# Mutating an antibody against a DUF3143 protein

The target is a DUF3143 domain-containing protein from Cyanobacteriota.

Target sequence: MTLLPTDDTPLYNHPLPEIEQWLTSMGCQQDESELHCWHITKPDWRAEVCLDIEELTVRYHPTNDSASADNVRGSGDRSIFRTFKYSLSRQDIENAVFAGP

Starting antibody Fv, with the heavy chain (HC) and light chain (LC) each numbered sequentially: VH: QVQLQQWGAGLLKPSETLSLTCAVYGGSVSDDQWSWIRQPPGKGLEWIGEIHDSGYTNYNPSLKSRVTMSVDTSKNQFSLKVSSVTAADTAVYFCARVSQEDDESGVWGKGTTVTVSS VL: QSVLTQPPSASGTPGQRVSISCSGSSSNIEHQYVWWYQQLPGTAPKLLIFRDDKRPSGVPDRFSGSKSGTSASLAISGLRSEDEADYYCAAFDFILNAWVFGTGTKVTVL

Predicted complex (target, then binder):
Amino acid sequence: MTLLPTDDTPLYNHPLPEIEQWLTSMGCQQDESELHCWHITKPDWRAEVCLDIEELTVRYHPTNDSASADNVRGSGDRSIFRTFKYSLSRQDIENAVFAGP
Amino acid sequence: QVQLQQWGAGLLKPSETLSLTCAVYGGSVSDDQWSWIRQPPGKGLEWIGEIHDSGYTNYNPSLKSRVTMSVDTSKNQFSLKVSSVTAADTAVYFCARVSQEDDESGVWGKGTTVTVSS
Amino acid sequence: QSVLTQPPSASGTPGQRVSISCSGSSSNIEHQYVWWYQQLPGTAPKLLIFRDDKRPSGVPDRFSGSKSGTSASLAISGLRSEDEADYYCAAFDFILNAWVFGTGTKVTVL
Repeated sequence: MTLLPTDDTPLYNHPLPEIEQWLTSMGCQQDESELHCWHITKPDWRAEVCLDIEELTVRYHPTNDSASADNVRGSGDRSIFRTFKYSLSRQDIENAVFAGP
Repeated sequence: QVQLQQWGAGLLKPSETLSLTCAVYGGSVSDDQWSWIRQPPGKGLEWIGEIHDSGYTNYNPSLKSRVTMSVDTSKNQFSLKVSSVTAADTAVYFCARVSQEDDESGVWGKGTTVTVSS
Repeated sequence: QSVLTQPPSASGTPGQRVSISCSGSSSNIEHQYVWWYQQLPGTAPKLLIFRDDKRPSGVPDRFSGSKSGTSASLAISGLRSEDEADYYCAAFDFILNAWVFGTGTKVTVL
């Protein structure tokens, strides 16, 4: 049974379980220790997507900048930081975040 | 505290390539993303683009075809090139740290005046 | 190619309050943070307000930022002669994937 709000509604109108399902469907995996943060790896970049209290934050790591996969948890020194207010629609956040940096 | 010092040729003829360099002091060029912004005489600020040591670049769509940025980690510097300049490229050019993360966007170079002759 | 629109000028006498508007869109001001810069004559811009309404260390509390819908505002209370400068708003535009700046406002202290 699917009770998801439409993708053109603000993210803050989506229940947390539905946001988590959406992140999973986009290929994200929840962090084992920081449960509000999610990880995604794409061919050209990886990111940490965090559901912070006031906004969704994204730290991108272009994978070509790292010779070592052990930097996945993120040297902040090598990240590109973006923020997205929860008043944005799920579709706008999806298009902006998952297109990469 | 991070400081930026910039330099480059200030007088160009049409069709030449503008080339500017910015040195990072009190920090590492690898720590942040870095921007170039320009200001034509008597006009407002225009973001040209940003670069990160990882090789990531993101350019203003209106300038993208003519802009190239690079990082030299051994010299702790980043650079801007704008090809095929015209009089419309006459401006003061600033290097800066511009980011959505807290107050990190407060670090700017002093500017370099570039004049393209008519 | 103005993406954020500001009035070209504003003025006041010492002690007055001056407000500067910044008009944008849903892809920038409405759903992204707004930044304000002060540019004294012949100098580089200085960060004045970050993330809509926060002040960096060393910026007096007579400078304040606010936002409603697609419009942001910078207020200068207790206007002083040293506040005579150009002021720019800025925001990241998530459709353009680019930083956009306001057209600038020259503040004159009478």

All structures and binding outcomes here are computed predictions, with no measurements behind them.

## Step 1

Would a variant with LC R51→N and LC D52→S be a stronger or a weaker candidate for binding?

Weaker, by prediction, so the starting design remains the baseline. In CDR-L2, LC R51 forms a salt bridge with target E55, and LC D52 forms one with target K85. Neither neutral replacement keeps a steady contact. Losing these complementary charges probably explains the drop, though their separate shares are unknown.

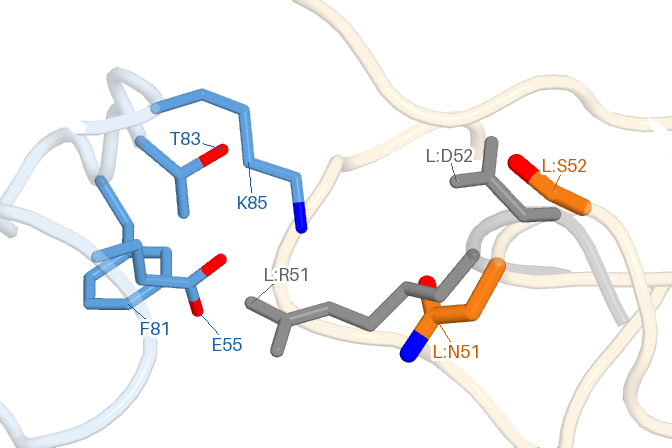
LC R51→N and LC D52→S near target E55 and K85, with old side chains gray, new ones orange and target residues blue. Dashes in these pictures mark polar contacts in a single prediction; a bond that most other predictions lack is treated as absent in the text.

## Step 2

Is LC Q32→S bad news for binding?

Yes, predicted binding suffers badly, and the baseline stays. LC Q32, in CDR-L1, only grazes target T83, F84 and K85, yet with serine the antibody cannot be placed reliably on the target. Such light contacts do not explain so large a loss.

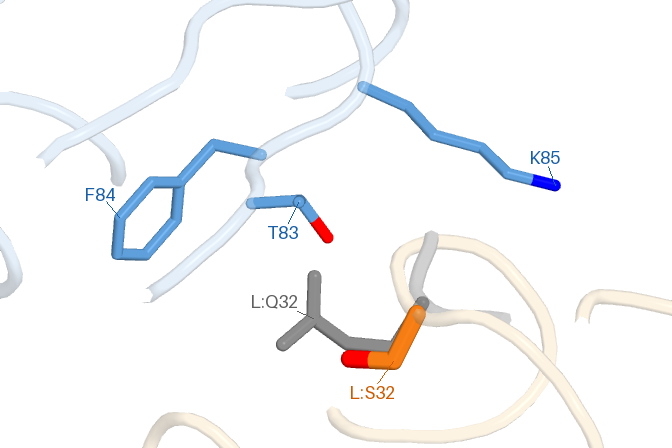
LC Q32→S, overlaid on the earlier pose, beside target T83, F84 and K85.

## Step 3

Would HC Y56→I with LC H31→Y be a setback for this binder?

Yes, modelled binding worsens sharply, and neither is kept. HC Y56, in CDR-H2, rests against target P62, I80 and P101 and hydrogen-bonds to target R82. LC H31 hydrogen-bonds to target S87 and touches target L88. The variant has no dependable pose. Isoleucine may cover the first patch less well than a ring, or tyrosine may crowd the second.

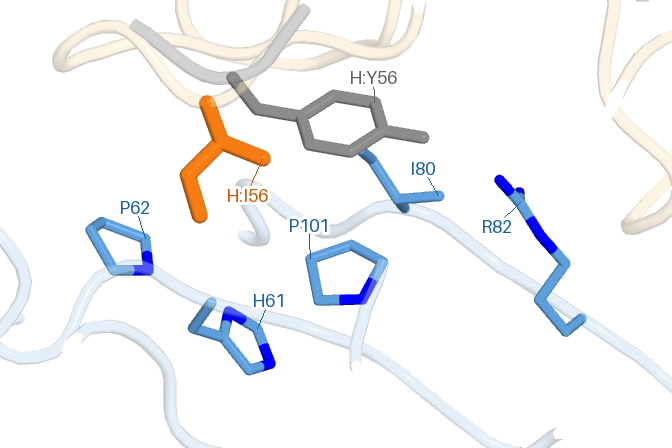
HC Y56→I with target H61, P62, I80, R82 and P101.

## Step 4

How would binding shift if the binder took on HC S30→N?

It is predicted to weaken greatly, so serine stays. Either residue at this CDR-H1 position only brushes target D77 and R78. Elsewhere, LC Y33 loses its packing against target T83. That might reflect a shift across the interface, but the local contacts offer no clear cause.

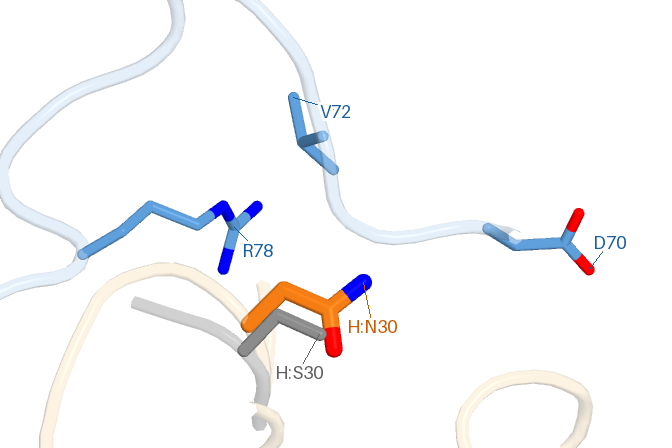
HC S30→N with target D70, V72 and R78.

## Step 5

Is a variant with HC S30→Y, HC H52→N and LC Q32→W worse at binding than the baseline?

Yes, it is computed to be far worse and is dropped. HC H52, in CDR-H2, lies against target R78, while HC S30 and LC Q32 hardly touch the target. No convincing bound arrangement emerges after the mutations. The bulky new rings may not fit, or asparagine may give up useful packing.

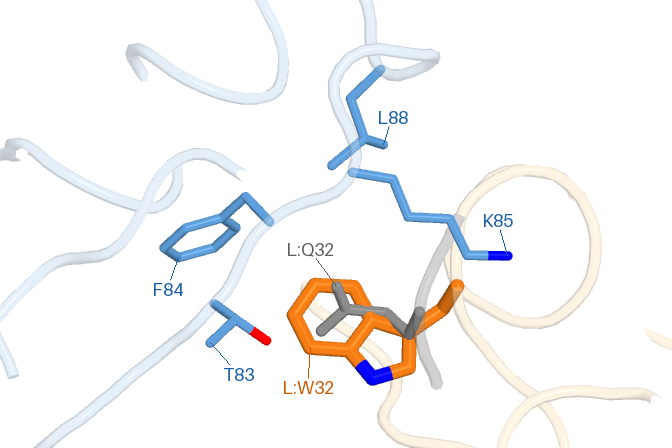
LC Q32→W with target T83, F84, K85 and L88.

## Step 6

Is it true that LC F92→I would impair recognition of the target?

True, predicted recognition is impaired, and phenylalanine stays. LC F92, in CDR-L3, packs against target R82, whereas isoleucine makes no lasting contact. An aromatic face suits arginine's flat, charged end, and the shorter, branched side chain probably cannot reach it.

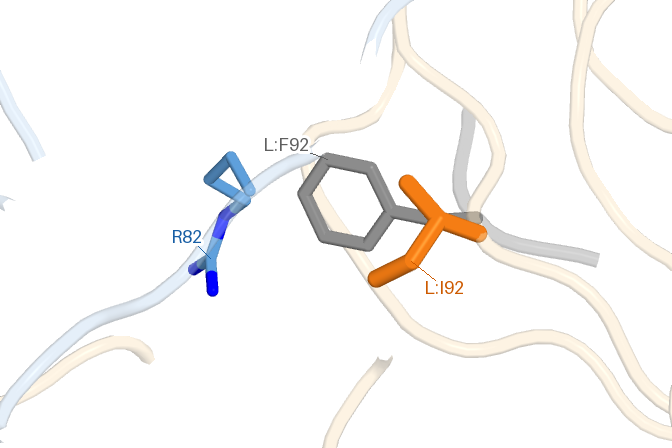
LC F92→I beside target R82.

## Step 7

Would HC G55→E, HC Y56→F and LC Q32→S together make a stronger or a weaker candidate?

Stronger, the prediction suggests, and this becomes the baseline. HC F56 gives up tyrosine's hydrogen bond to target R82, but keeps target P62, I80 and P101 and adds target W45, Y60 and H61. Without the hydroxyl, the ring may settle better into this largely nonpolar patch. HC E55 reaches target P62, where glycine had no steady contact, and HC H52 gains target S79.

LC S32 just grazes target K85, and LC Y33 loses target T83. The serine that was harmful alone in step 2 is thus tolerated in this company. No single mutation can take the credit from this comparison.

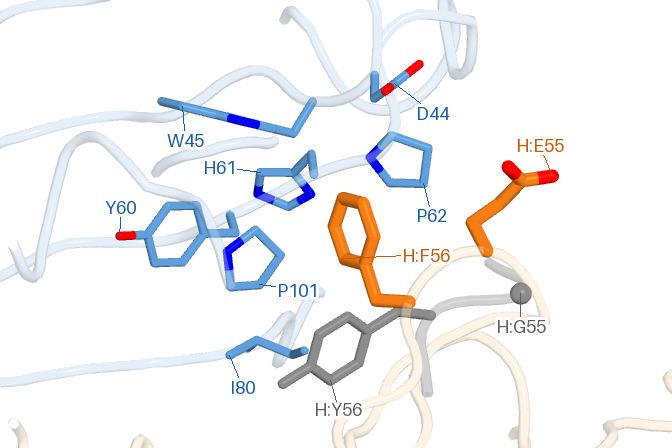
HC Y56→F and HC G55→E with target W45, Y60, H61, P62, I80 and P101.

## Step 8

Is HC E101→Q with LC Y33→V bad news for binding?

Yes, computed binding suffers heavily, and the step 7 baseline stands. HC E101, in CDR-H3, forms a salt bridge with target R59 and leans on target F81. LC Y33 hydrogen-bonds to target E55 and packs against target E55 and K85. The variant sits differently, with glutamine skimming target P101 and valine holding no contact. The lost interactions probably help orient the antibody.

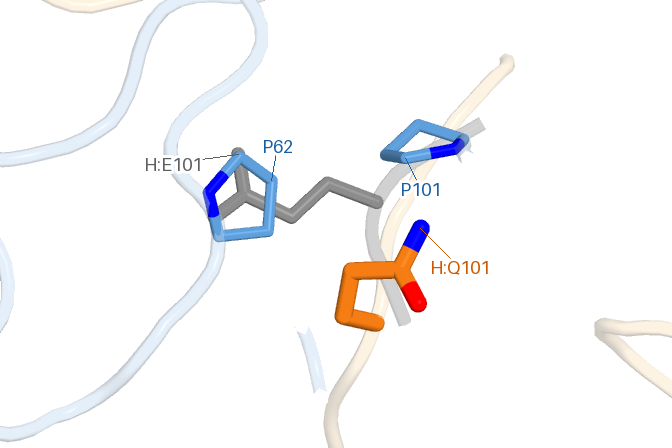
HC E101→Q near target P62 and P101, with the old binder overlaid on the new pose.

## Step 9

Would HC D32→Y with LC H31→K move this binder backward?

Yes, predicted binding falls steeply, and both are discarded. HC D32 rests against target R78, which tyrosine scarcely touches. Lysine at LC 31 keeps target L88 and hydrogen-bonds to the backbone of target S87, but loses histidine's packing there. HC H52 also loses target I80, and HC E55 loses target P62. A new salt bridge from HC E101 to target R78 apparently cannot offset the looser fit.

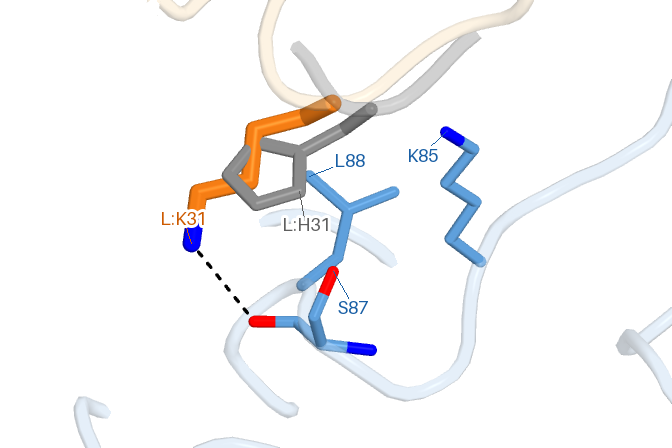
LC H31→K with target K85, S87 and L88.

## Step 10

How would binding shift with HC F56→Y?

It is expected to weaken greatly, so phenylalanine stays. HC F56 contacts target W45, Y60, H61, P62, I80 and P101, and restoring the hydroxyl leaves no reliable pose. This isolates the value of phenylalanine in this baseline, perhaps because burying a polar group there is costly. Context matters: tyrosine is accommodated in the starting design, but fares poorly alongside LC S32, both here and in step 2.

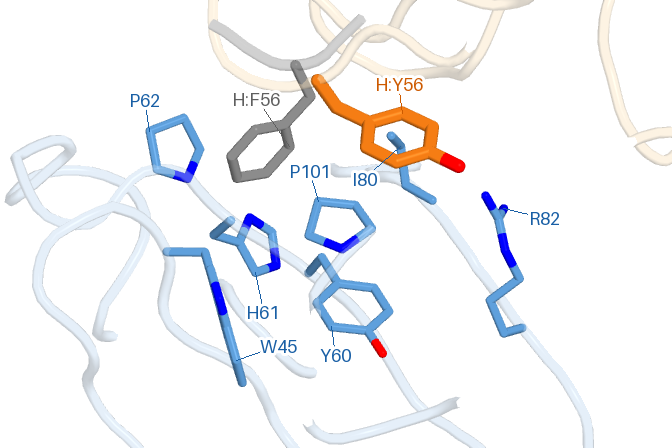
HC F56→Y, overlaid on the earlier pose, with target W45, Y60, H61, P62, I80, R82 and P101.

## Step 11

Is a variant with HC Q33→K and LC F92→Q worse at binding than the baseline?

Yes, it is modelled as much worse and is set aside. HC Q33, in CDR-H1, touches target I80 and hydrogen-bonds to the backbone of target F81, while LC F92 meets target R82. The variant's placement is uncertain. Losing the ring plausibly hurts, as in step 6, and lysine may be unwelcome along this arginine-rich stretch.

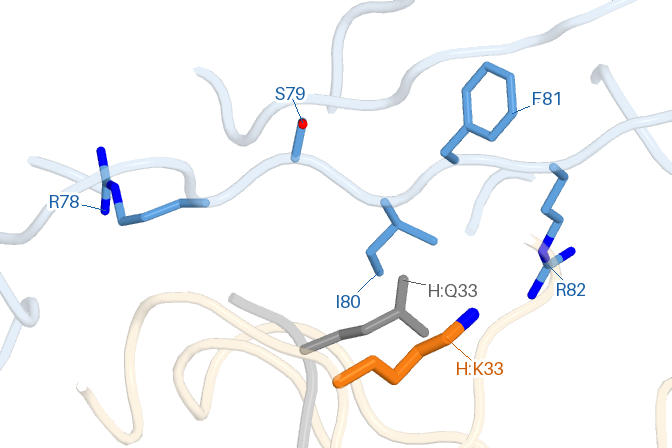
HC Q33→K with target R78, S79, I80, F81 and R82.

## Step 12

Is it true that HC H52→F with LC F94→H would impair recognition?

Not true; recognition is predicted to improve, and both join the baseline. HC H52 touches target S79 and I80, whereas phenylalanine spans target P62, R78 and S79. Meanwhile, HC E55 loses target P62. In CDR-L3, histidine at LC 94 keeps target L88 but lets go of target D92. A less polar ring at HC 52 may suit the proline and the arginine's hydrocarbon stem, though either mutation could supply the gain.

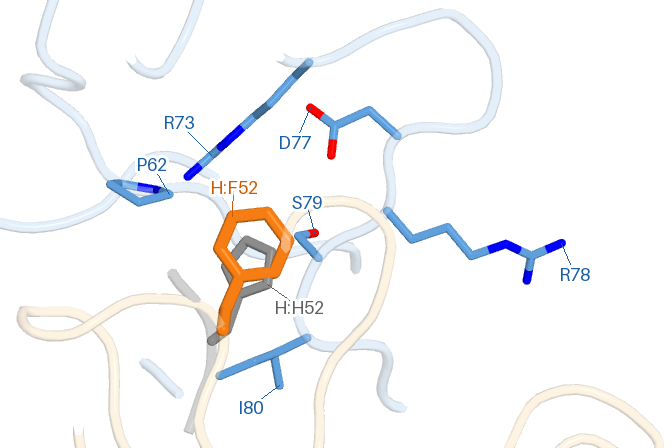
HC H52→F with target P62, R78, S79 and I80.

## Step 13

Would HC E101→W with LC F92→I make a stronger or a weaker candidate?

Far weaker, by prediction, so the step 12 baseline remains. Tryptophan removes the charge that pairs with target R59 and adds bulk beside target F81. Isoleucine removes the ring against target R82, already costly in step 6. The complex cannot be modelled with confidence, and both changes may contribute.

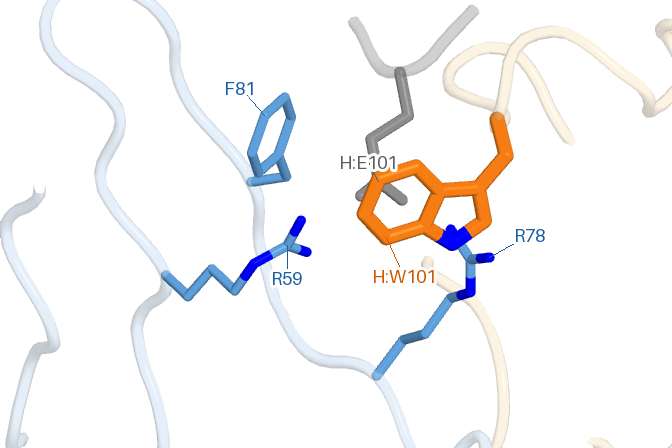
HC E101→W, overlaid on the earlier pose, with target R59, R78 and F81.

## Step 14

Are HC F52→S, HC S99→L and LC N97→A bad news for binding?

Yes, modelled binding suffers severely, and none is kept. Serine at HC 52 retains target S79 but loses target P62 and R78. Leucine at HC 99 loses a faint contact with target F81. Alanine removes the hydrogen bonds from LC N97 to target R82 and the backbone of target P101. Those from HC Q33 to target F81 and HC Q100 to target T83 also vanish, suggesting a looser grip along that strand.

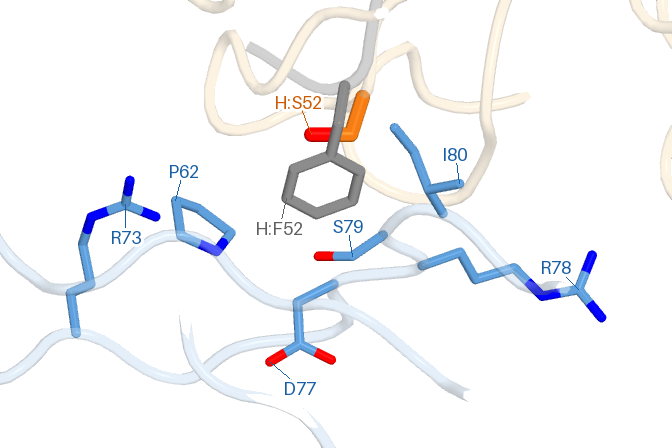
HC F52→S with target P62, R78, S79 and I80.

## Step 15

Would HC Q100→F with LC H31→E be a setback?

Yes, predicted binding worsens greatly, and the baseline is unchanged. HC Q100, in CDR-H3, hydrogen-bonds to target T83, which a phenylalanine side chain cannot do. Glutamate may also be a poor substitute for the LC H31 ring against target S87 and L88. With no trustworthy pose for the variant, both explanations are tentative.

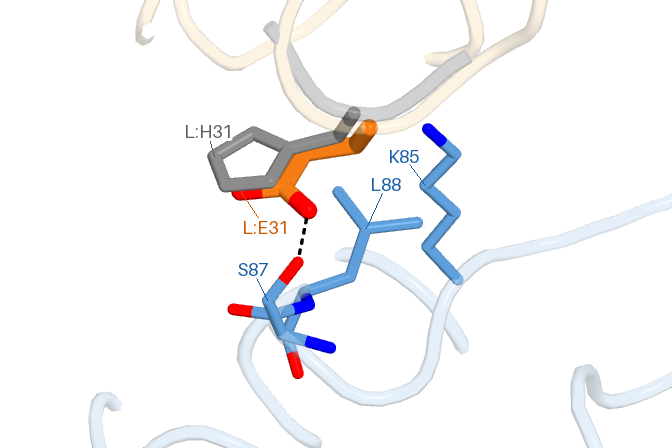
LC H31→E with target K85, S87 and L88.

## Step 16

How would binding shift if the binder took on HC F52→L?

It is predicted to strengthen, and leucine is kept. HC L52 preserves the packing against target P62, R78 and S79 and adds a backbone hydrogen bond to target R78. Neighbouring HC D53 gains a salt bridge to that arginine, although HC Q33 loses target I80. Leucine seems large enough to cover the patch, unlike serine, yet compact enough to let polar partners approach.

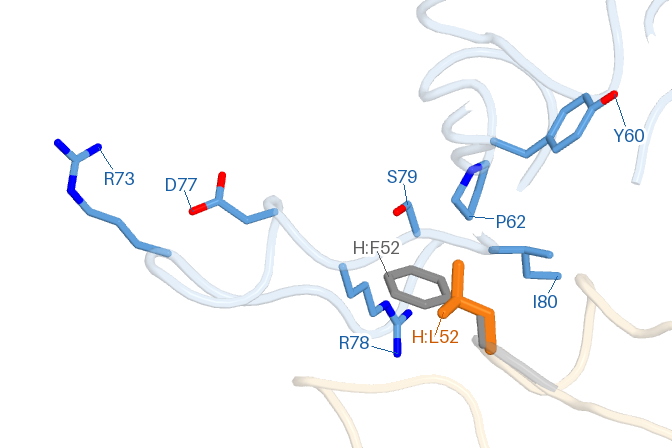
HC F52→L with target P62, R78, S79 and I80.

## What does this target want from a binder?

The best design is that of step 16, predicted to bind far better than the start. It carries HC H52→L, HC G55→E, HC Y56→F, LC Q32→S and LC F94→H.

Final sequence: VH: QVQLQQWGAGLLKPSETLSLTCAVYGGSVSDDQWSWIRQPPGKGLEWIGEILDSEFTNYNPSLKSRVTMSVDTSKNQFSLKVSSVTAADTAVYFCARVSQEDDESGVWGKGTTVTVSS VL: QSVLTQPPSASGTPGQRVSISCSGSSSNIEHSYVWWYQQLPGTAPKLLIFRDDKRPSGVPDRFSGSKSGTSASLAISGLRSEDEADYYCAAFDHILNAWVFGTGTKVTVL

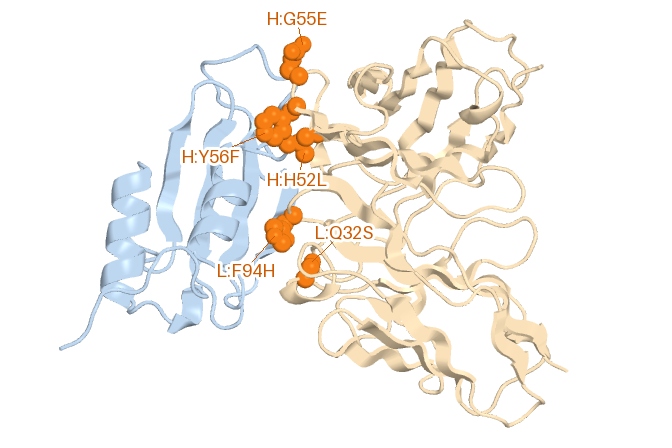
The whole final complex, with the target pale blue, the binder pale orange and side chains that differ from the start as orange spheres.

The predictions favor nonpolar side chains around target P62: phenylalanine at HC 56 and leucine at HC 52, each supported by a single-mutation comparison. The other retained mutations show no benefit in isolation, being tested only in combination or, for LC S32, faring poorly alone.

They also favor complementary charges, with HC E50, D53 and E101 facing target R82, R78 and R59, respectively, and LC R51 and D52 facing target E55 and K85. The preferred design keeps an aromatic ring at LC 92, hydrogen-bonding rings at LC H31 and Y33, and amides at HC Q33, HC Q100 and LC N97 along target F81 to T83, though most of these are tested only in groups.

The predictions argue against neutralizing the CDR-L2 charges, removing the LC 92 ring, restoring the HC 56 hydroxyl and, less certainly, placing a small polar residue at HC 52. Even lightly contacting positions, such as HC 30 and LC 32, should not be assumed free to change.